The target was coenzyme PQQ synthesis D from Bacteroides.

Target sequence: MFGKSNNKINILDVTPIRRSHISTYIMDDGRVRLGILRFKSKWVNKYFLPKKISPEIKVPLDVHGSEVWKLIDGNRTIRKIIIQLATHFENQVDYEERIVTYLYQLKKDQLIDFLSAR

Starting binder: QRLSVEEIRRRLREVVRRFGRPIPDDHVEIARELIADDDGDEAAFRLRLRIFLANFALSGQSEEAARYLSQIFELED

Backbone model:
Amino acid sequence: MFGKSNNKINILDVTPIRRSHISTYIMDDGRVRLGILRFKSKWVNKYFLPKKISPEIKVPLDVHGSEVWKLIDGNRTIRKIIIQLATHFENQVDYEERIVTYLYQLKKDQLIDFLSAR
Amino acid sequence: QRLSVEEIRRRLREVVRRFGRPIPDDHVEIARELIADDDGDEAAFRLRLRIFLANFALSGQSEEAARYLSQIFELED
């Protein structure tokens, strides 16, 4: 409170953003599939993969993960994401922690990055 | 003690068979896609598996199914 912890960043105040190699596909039922380039270069994926192999790895998300992903736009803090999803998660005990844990997993798998607090 | 992709698929089939009712339909659908996935890219399979487990944990689903899935994840890094 007073004597604040200088340079400490609350994780809720960071802003997640999707990594540039991730495509987002919305299915008819509103769930998300992620498209992830197998190689960082679109040129390599286009010209050097065997014909049978898709250049994108498709990763399906469930209904909850889809709603989290839709709010990851580089303009919204984790705090705002949690607040905006309260109704979707029916304010279940610990839903906030589950969202934070999910976002850390997405970052660990290089699907998103965390922008510093602003 | 890294499990092979084929062994992970066998265990996923057992999860779907044993816990299919307490697991929501979208997780069952995704698990079946993971089982049927045969593009030969082990890294892609393991990514899909990690995200499947993360989605399941996010949903707050059945404790029993979550423990069984965690056993699969614990043997697999």
């Amino acid at each position: 409170m007073f004597g604040k912890s200088n340079n400490k960043i609350n994780i809720l105040d960071v802003t997640p953003i999707r990594r540039s190699h991730i495509s987002t596909y919305i299915m008819d039922d509103g769930r998300v599939r992620l498209g992830i380039l197998r190689f960082k270069s679109k040129w390599v994926n286009k010209y050097f993969l065997p014909k049978k192999i898709s250049p994108e790895i498709k990763v399906p998300l469930d209904v909850h993960g889809s709603e989290v992903w839709k709010l990851i736009d580089g303009n919204r803090t984790i705090r705002k994401i949690i607040i905006q999803l309260a109704t979707h998660f029916e304010n279940q005990v610990d839903y906030e922690e589950r969202i934070v844990t999910y976002l850390y997993q997405l970052k660990k798998d290089q699907l998103i990055d965390f922008l510093s607090a602003r | 003690q890294r499990l092979s992709v084929e062994e992970i698929r066998r265990r996923l089939r057992e999860v779907v068979r044993r816990f299919g009712r307490p697991i929501p339909d979208d997780h069952v659908e995704i698990a079946r896609e993971l089982i049927a996935d045969d593009d030969g890219d082990e890294a892609a399979f393991r990514l899909r598996l990690r995200i499947f487990l993360a989605n399941f944990a996010l949903s707050g689903q059945s404790e029993e199914a979550a423990r069984y899935l965690s056993q699969i994840f614990e043997l697999e890094d």

All structures and outcomes here were computed rather than measured, so every effect on binding is a prediction.

For Arg50Tyr with Ala54Pro, the model expected binding to fall. Both positions lay in the binder's third helix. Tyrosine traded a salt bridge with the target's Asp109 for hydrogen bonds to that residue and Gln105, while proline kept alanine's contacts with target Tyr102 and Gln105. The lost charge pair or proline's strain on the helix could have been responsible, and the starting binder remained the parent sequence.

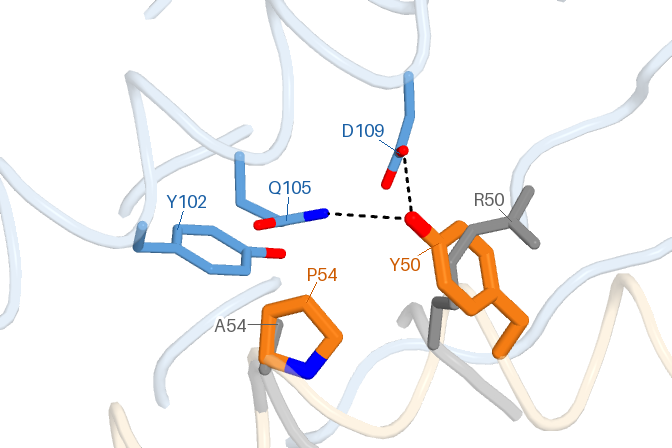
Arg50Tyr and Ala54Pro, with old side chains in gray, new ones in orange, and target Tyr102, Gln105 and Asp109 in blue. The close-ups each come from a single predicted structure, whose polar contacts are dashed; the text goes by what most predictions agree on, which may be fewer bonds.

Pairing Ala44Gly with Asn55Gly improved predicted binding relative to the parent sequence. Both replacements trimmed the third helix: position 44 largely let go of target Ile57, and position 55 gave up its packing against target Asp62 and Tyr102 and its hydrogen bond to the latter. Meanwhile, binder Asp26, Ile30 and Arg48 gained contacts with target Val63, Leu61 and Val59, respectively, suggesting that less bulk let the helices settle closer. This variant became the parent sequence.

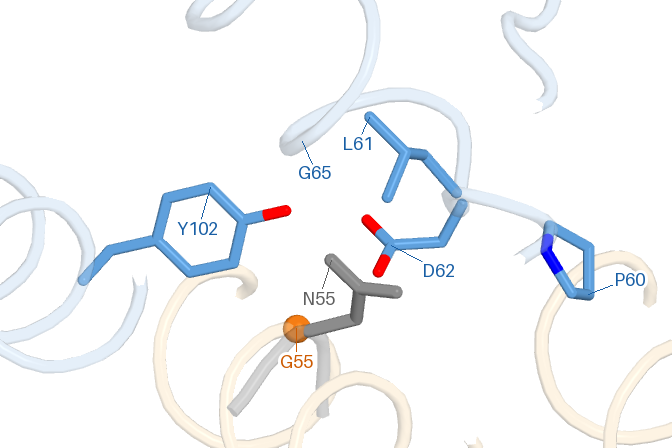
Asn55Gly beside target Leu61, Asp62 and Tyr102.

The form carrying Glu29Gln, Asp39Glu, Ala57Gly and Leu58Ile was predicted to grip the target less tightly. Gln29, in the binder's second helix, reduced a salt bridge with target Arg31 to a hydrogen bond. The other positions kept their partners, so the cost may have come from the missing charge, a more flexible helix at Gly57, or the different branching of Ile58.

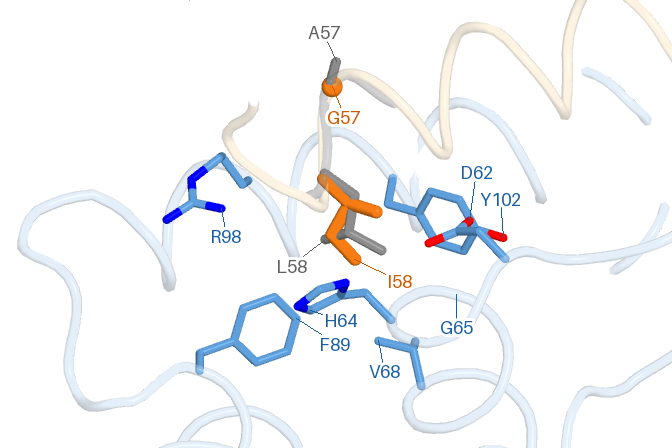
Leu58Ile and Ala57Gly near target His64, Phe89, Arg98 and Tyr102.

For Asp41Ala, Arg50Phe, Ile51Lys and Gly55Pro, binding was expected to fall sharply. The binder could not be placed reliably, leaving its new contacts unknown. The replacements removed the charges that had paired with target Arg38 and Asp109, put lysine where isoleucine had met the hydrophobic target residues Val59 and Leu111, and introduced proline into a helix. Any of these could have hurt.

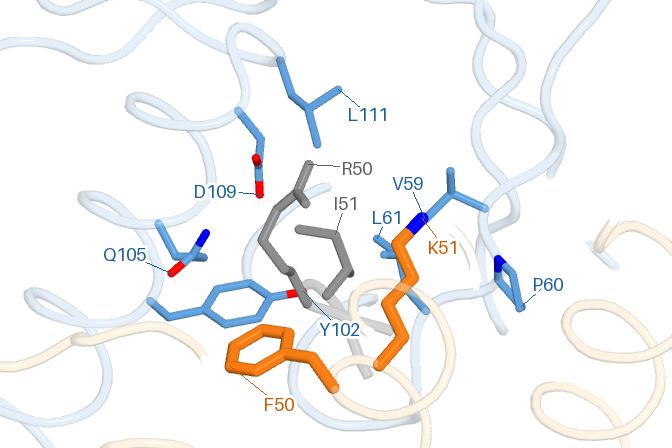
Ile51Lys and Arg50Phe overlaid on the parent's pose, near target Val59, Asp109 and Leu111.

Glu6Arg with Ile51Thr did essentially nothing to predicted binding, and the parent sequence stood. Position 6, in the binder's first helix, had no lasting contact with the target in either form. Thr51 lost touch with target Leu111 but still rested against Val59, so a smaller branched side chain seemed sufficient.

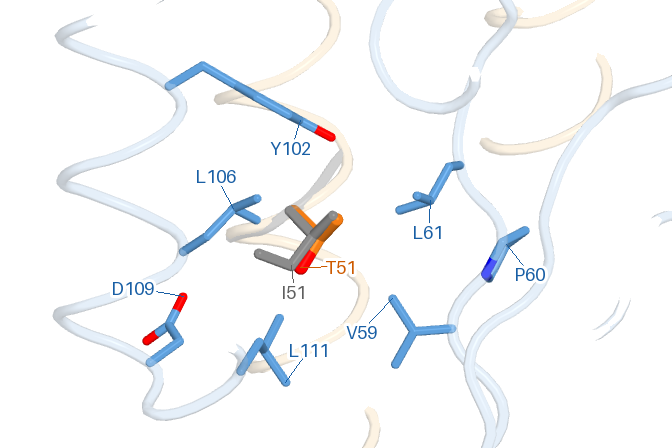
Ile51Thr beside target Val59, Leu61 and Leu111.

With Gly55Asn and Leu58Trp, the modeled grip was much weaker. Binder Asn55 recovered its hydrogen bond to target Tyr102, and Trp58 reached target Val68, but binder Ile30 lost contact with target Leu61. Added bulk on the third helix may have propped the interface apart despite the new interactions.

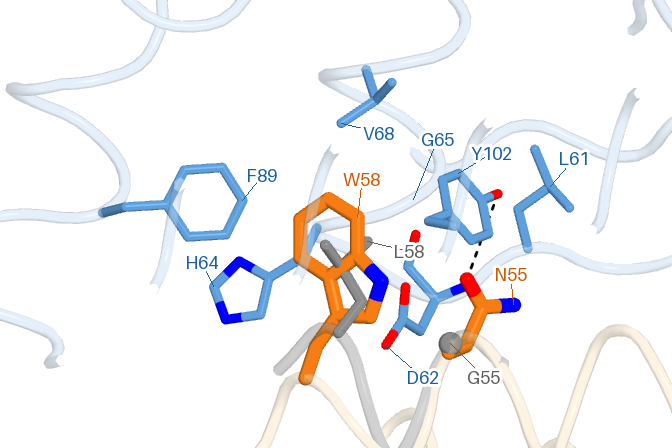
Leu58Trp and Gly55Asn among target Asp62, His64, Val68, Phe89 and Tyr102.

For Ile30Phe, Arg48Leu, Gly55His and Gly60Trp, the model expected a drop in binding. Binder Phe30 kept target Pro60 but lost Leu61 and Asp62, and leucine could not supply the hydrogen bond from Arg48 to the backbone of target Lys58. Binder His55 gained hydrogen bonds to target Asp62 and Tyr102, apparently too little to compensate, while the loop residue Trp60 only grazed target Arg98.

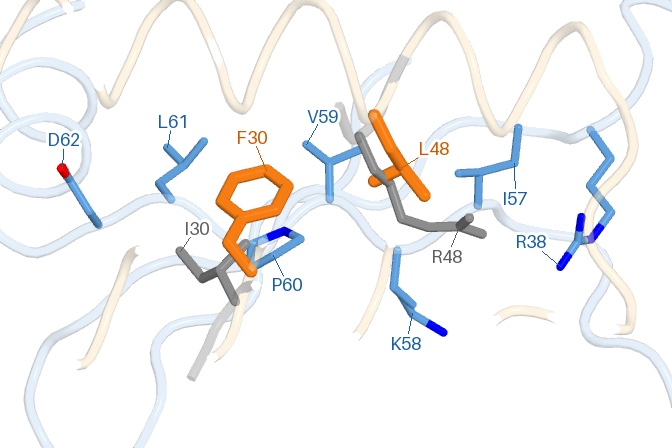
Arg48Leu and Ile30Phe along the target stretch from Ile57 to Asp62.

Combining Glu6Arg, Ile51Thr, Glu63Pro and Asp77Asn improved computed binding. The first two had been neutral as a pair, which pointed toward the others. At the binder's tail, Asp77 had lacked a steady partner, whereas Asn77 hydrogen-bonded to target Gln105 and, through its backbone, to Lys108. That new anchor was a plausible cause, though Pro63 in the binder's fourth helix could have helped without contacting the target. All four replacements entered the parent sequence.

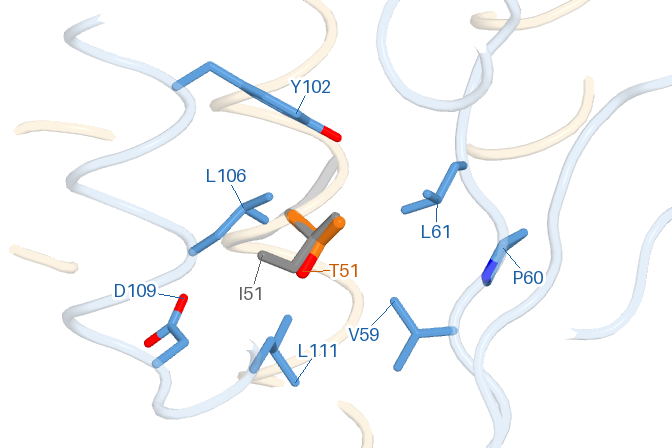
Ile51Thr with target Val59, Tyr102 and Leu111.

The Glu29Asp and Leu47Ile form was predicted to hold on about as tightly as the parent sequence, and was not kept. The shorter acid still formed a salt bridge with target Arg31, and isoleucine met target Ile36, Val59 and Asp109 just as leucine had.

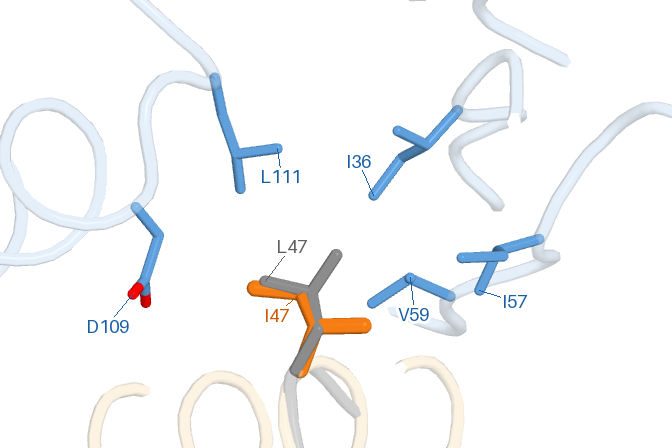
Leu47Ile beside target Ile36, Val59 and Asp109.

For Arg48Leu, Arg50Asp, Gly55His and Leu58Gln, predicted binding fell steeply, and no dependable arrangement of the complex emerged. In the parent, binder Arg48 had held the backbone of target Lys58, and Arg50 had paired with target Asp109, which an aspartate would tend to repel. Glutamine also put a polar group where leucine had nestled against target Phe89, Ile99 and Tyr102. The third helix probably lost several supports at once.

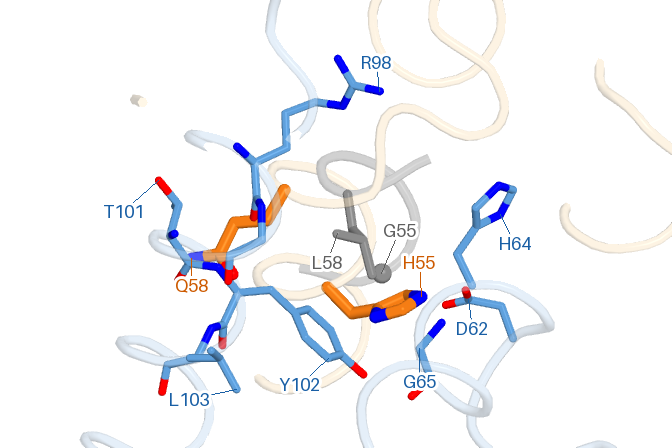
Leu58Gln and Gly55His overlaid on the parent's pose, near target Asp62, His64, Ile99 and Tyr102.

Together, Thr51Ile, Gly55Asn, Ala57Glu and Asn77Asp greatly reduced modeled binding. Binder Ile51 regained target Leu111, Asn55 bonded to target Tyr102 again, and Glu57 merely brushed target Arg98. However, the tail's hydrogen bonds disappeared, as did the one from binder Arg48 to target Lys58, and binder Ile30 again slipped off target Leu61. This fitted the idea that a side chain at position 55 acted as a wedge, though its effect was not isolated.

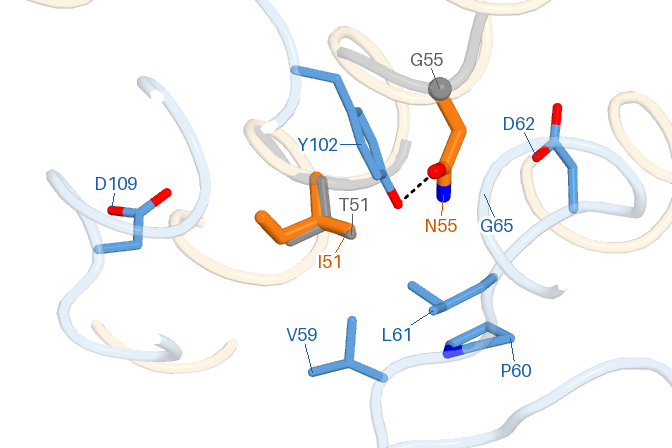
Thr51Ile and Gly55Asn near target Val59, Leu61, Asp62 and Tyr102.

The variant with Glu29His, Asp41Glu, Arg50Lys and Phe73Arg had about the same predicted grip, so the parent sequence was unchanged. Binder Glu41 and Lys50 preserved the salt bridges to target Arg38 and Asp109, and Arg73 only skimmed target Thr101 and Gln105. Binder His29 gave up the bridge to target Arg31, suggesting that this pairing was dispensable.

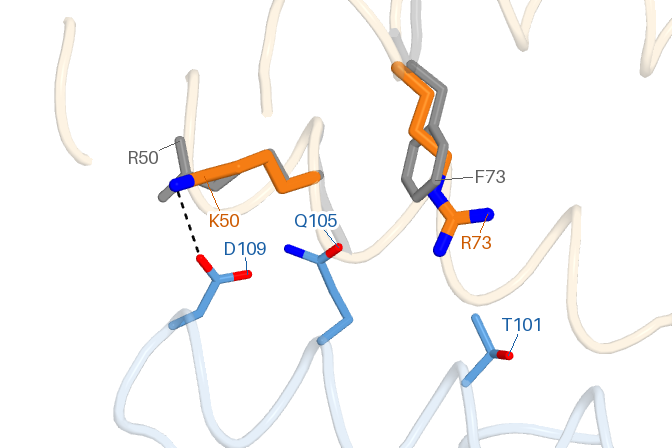
Arg50Lys and Phe73Arg beside target Thr101, Gln105 and Asp109.

For Glu33Met with Ala57Arg, the model expected binding to hold. Methionine exchanged a salt bridge with target Arg33 for packing against target Pro60, perhaps an even trade, while binder Arg57 made only glancing contact with target Arg98 and Thr101. Neither replacement was carried forward.

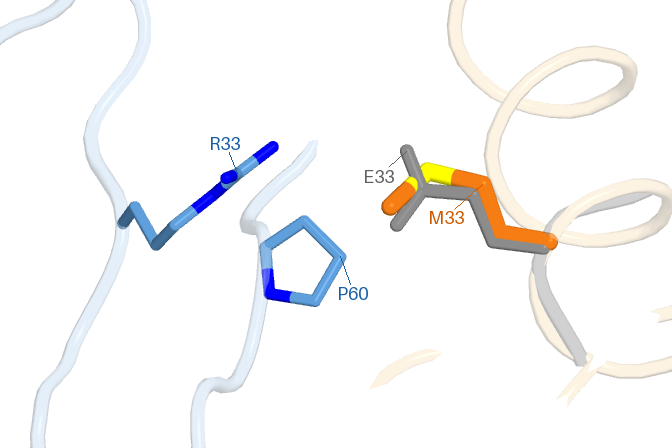
Glu33Met near target Arg33 and Pro60.

Glu33Leu with Asn77Asp reduced predicted binding. Leucine also surrendered the bridge to target Arg33 but, unlike methionine, hardly reached target Pro60. Binder Asp77 formed a salt bridge with target Lys108 in place of asparagine's hydrogen bonds. Either change could have accounted for the decline.

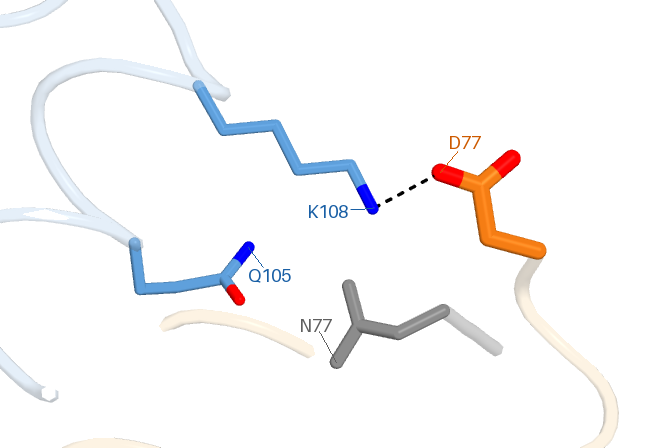
Asn77Asp beside target Gln105 and Lys108.

The Ile30Phe and Ser59Tyr form was modeled as gripping less tightly. Binder Tyr59 lay against target His64 as serine had, but Phe30 once more kept only target Pro60, losing Leu61 and Asp62. A flat ring seemed to follow this stretch less well than a branched chain.

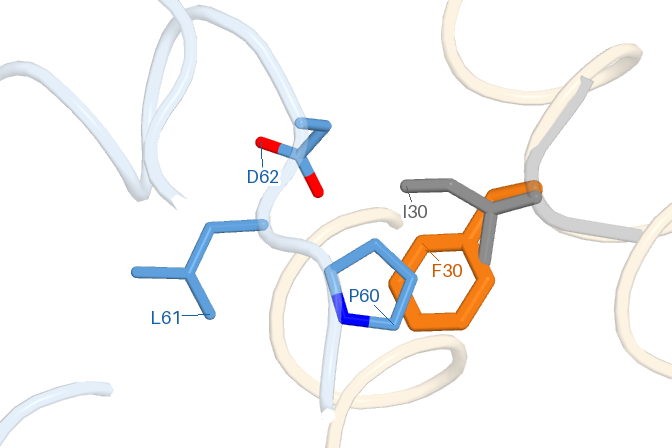
Ile30Phe against target Pro60, Leu61 and Asp62.

For Asp26Tyr, Arg48Glu, Thr51Phe and Gly60His, the model expected a large loss of binding. Binder Phe51 touched a broad patch that included target Leu61, Tyr102 and Leu106, and His60 hydrogen-bonded to target Arg98. Yet binder positions 26 and 48 lost their hydrogen bonds to the target backbone at Val63 and Lys58. Those bonds may have mattered more than the added packing, or the phenylalanine may have crowded the interface.

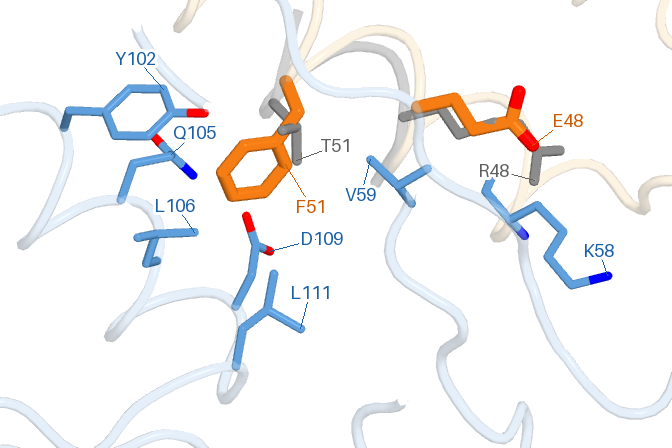
Thr51Phe and Arg48Glu among target Lys58, Val59, Tyr102, Leu106 and Leu111.

Ile30Met with Leu58Pro sharply reduced computed binding. Proline abandoned the entire target pocket that leucine had filled, along with the backbone hydrogen bond to target Arg98, and likely distorted the helix. Binder Met30 retained only target Asp62, while nearby Asp26 of the binder lost its packing against target Arg31 and Asp62.

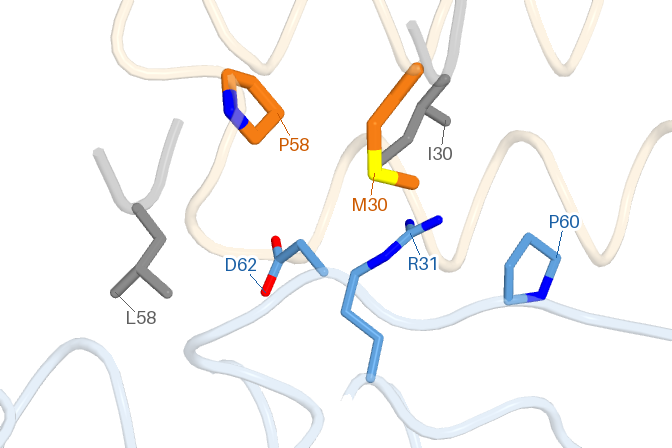
Leu58Pro and Ile30Met, with the parent overlaid on the variant's pose, near target Arg31, Pro60 and Asp62.

The best design overall carried Glu6Arg, Ala44Gly, Ile51Thr, Asn55Gly, Glu63Pro and Asp77Asn. It was predicted to bind far better than the starting binder, with a confidently modeled interface.

Final binder: QRLSVREIRRRLREVVRRFGRPIPDDHVEIARELIADDDGDEAGFRLRLRTFLAGFALSGQSPEAARYLSQIFELEN

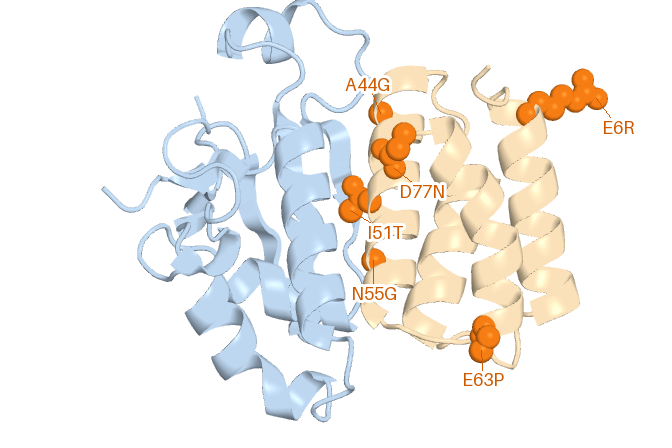
The final complex, with the target in pale blue, the binder in pale orange, and side chains that differ from the start as orange spheres.

The predictions favored a binder with two aliphatic anchors: Leu58 in the target pocket formed by His64, Phe89, Arg98, Ile99 and Tyr102, and Ile30 across target Pro60, Leu61 and Asp62. Around these, they favored hydrogen bonds from binder Asp26 and Arg48 to the target backbone, an acid at 41 facing target Arg38, a positive charge at 50 facing target Asp109, and asparagine at 77 reaching target Gln105 and Lys108. The middle of the third helix appeared to suit compact residues, with glycine at 55 and threonine or isoleucine at 51, while binder positions 29, 33 and 47 allowed some variation.

The designs predicted to bind worse included those with proline in the third helix, aromatic rings at 30, 51 or 58, or a side chain restored at 55. Because replacements always came in groups, these single-position preferences remained inferences, but a close overall fit repeatedly seemed to count for more than extra contacts at one spot.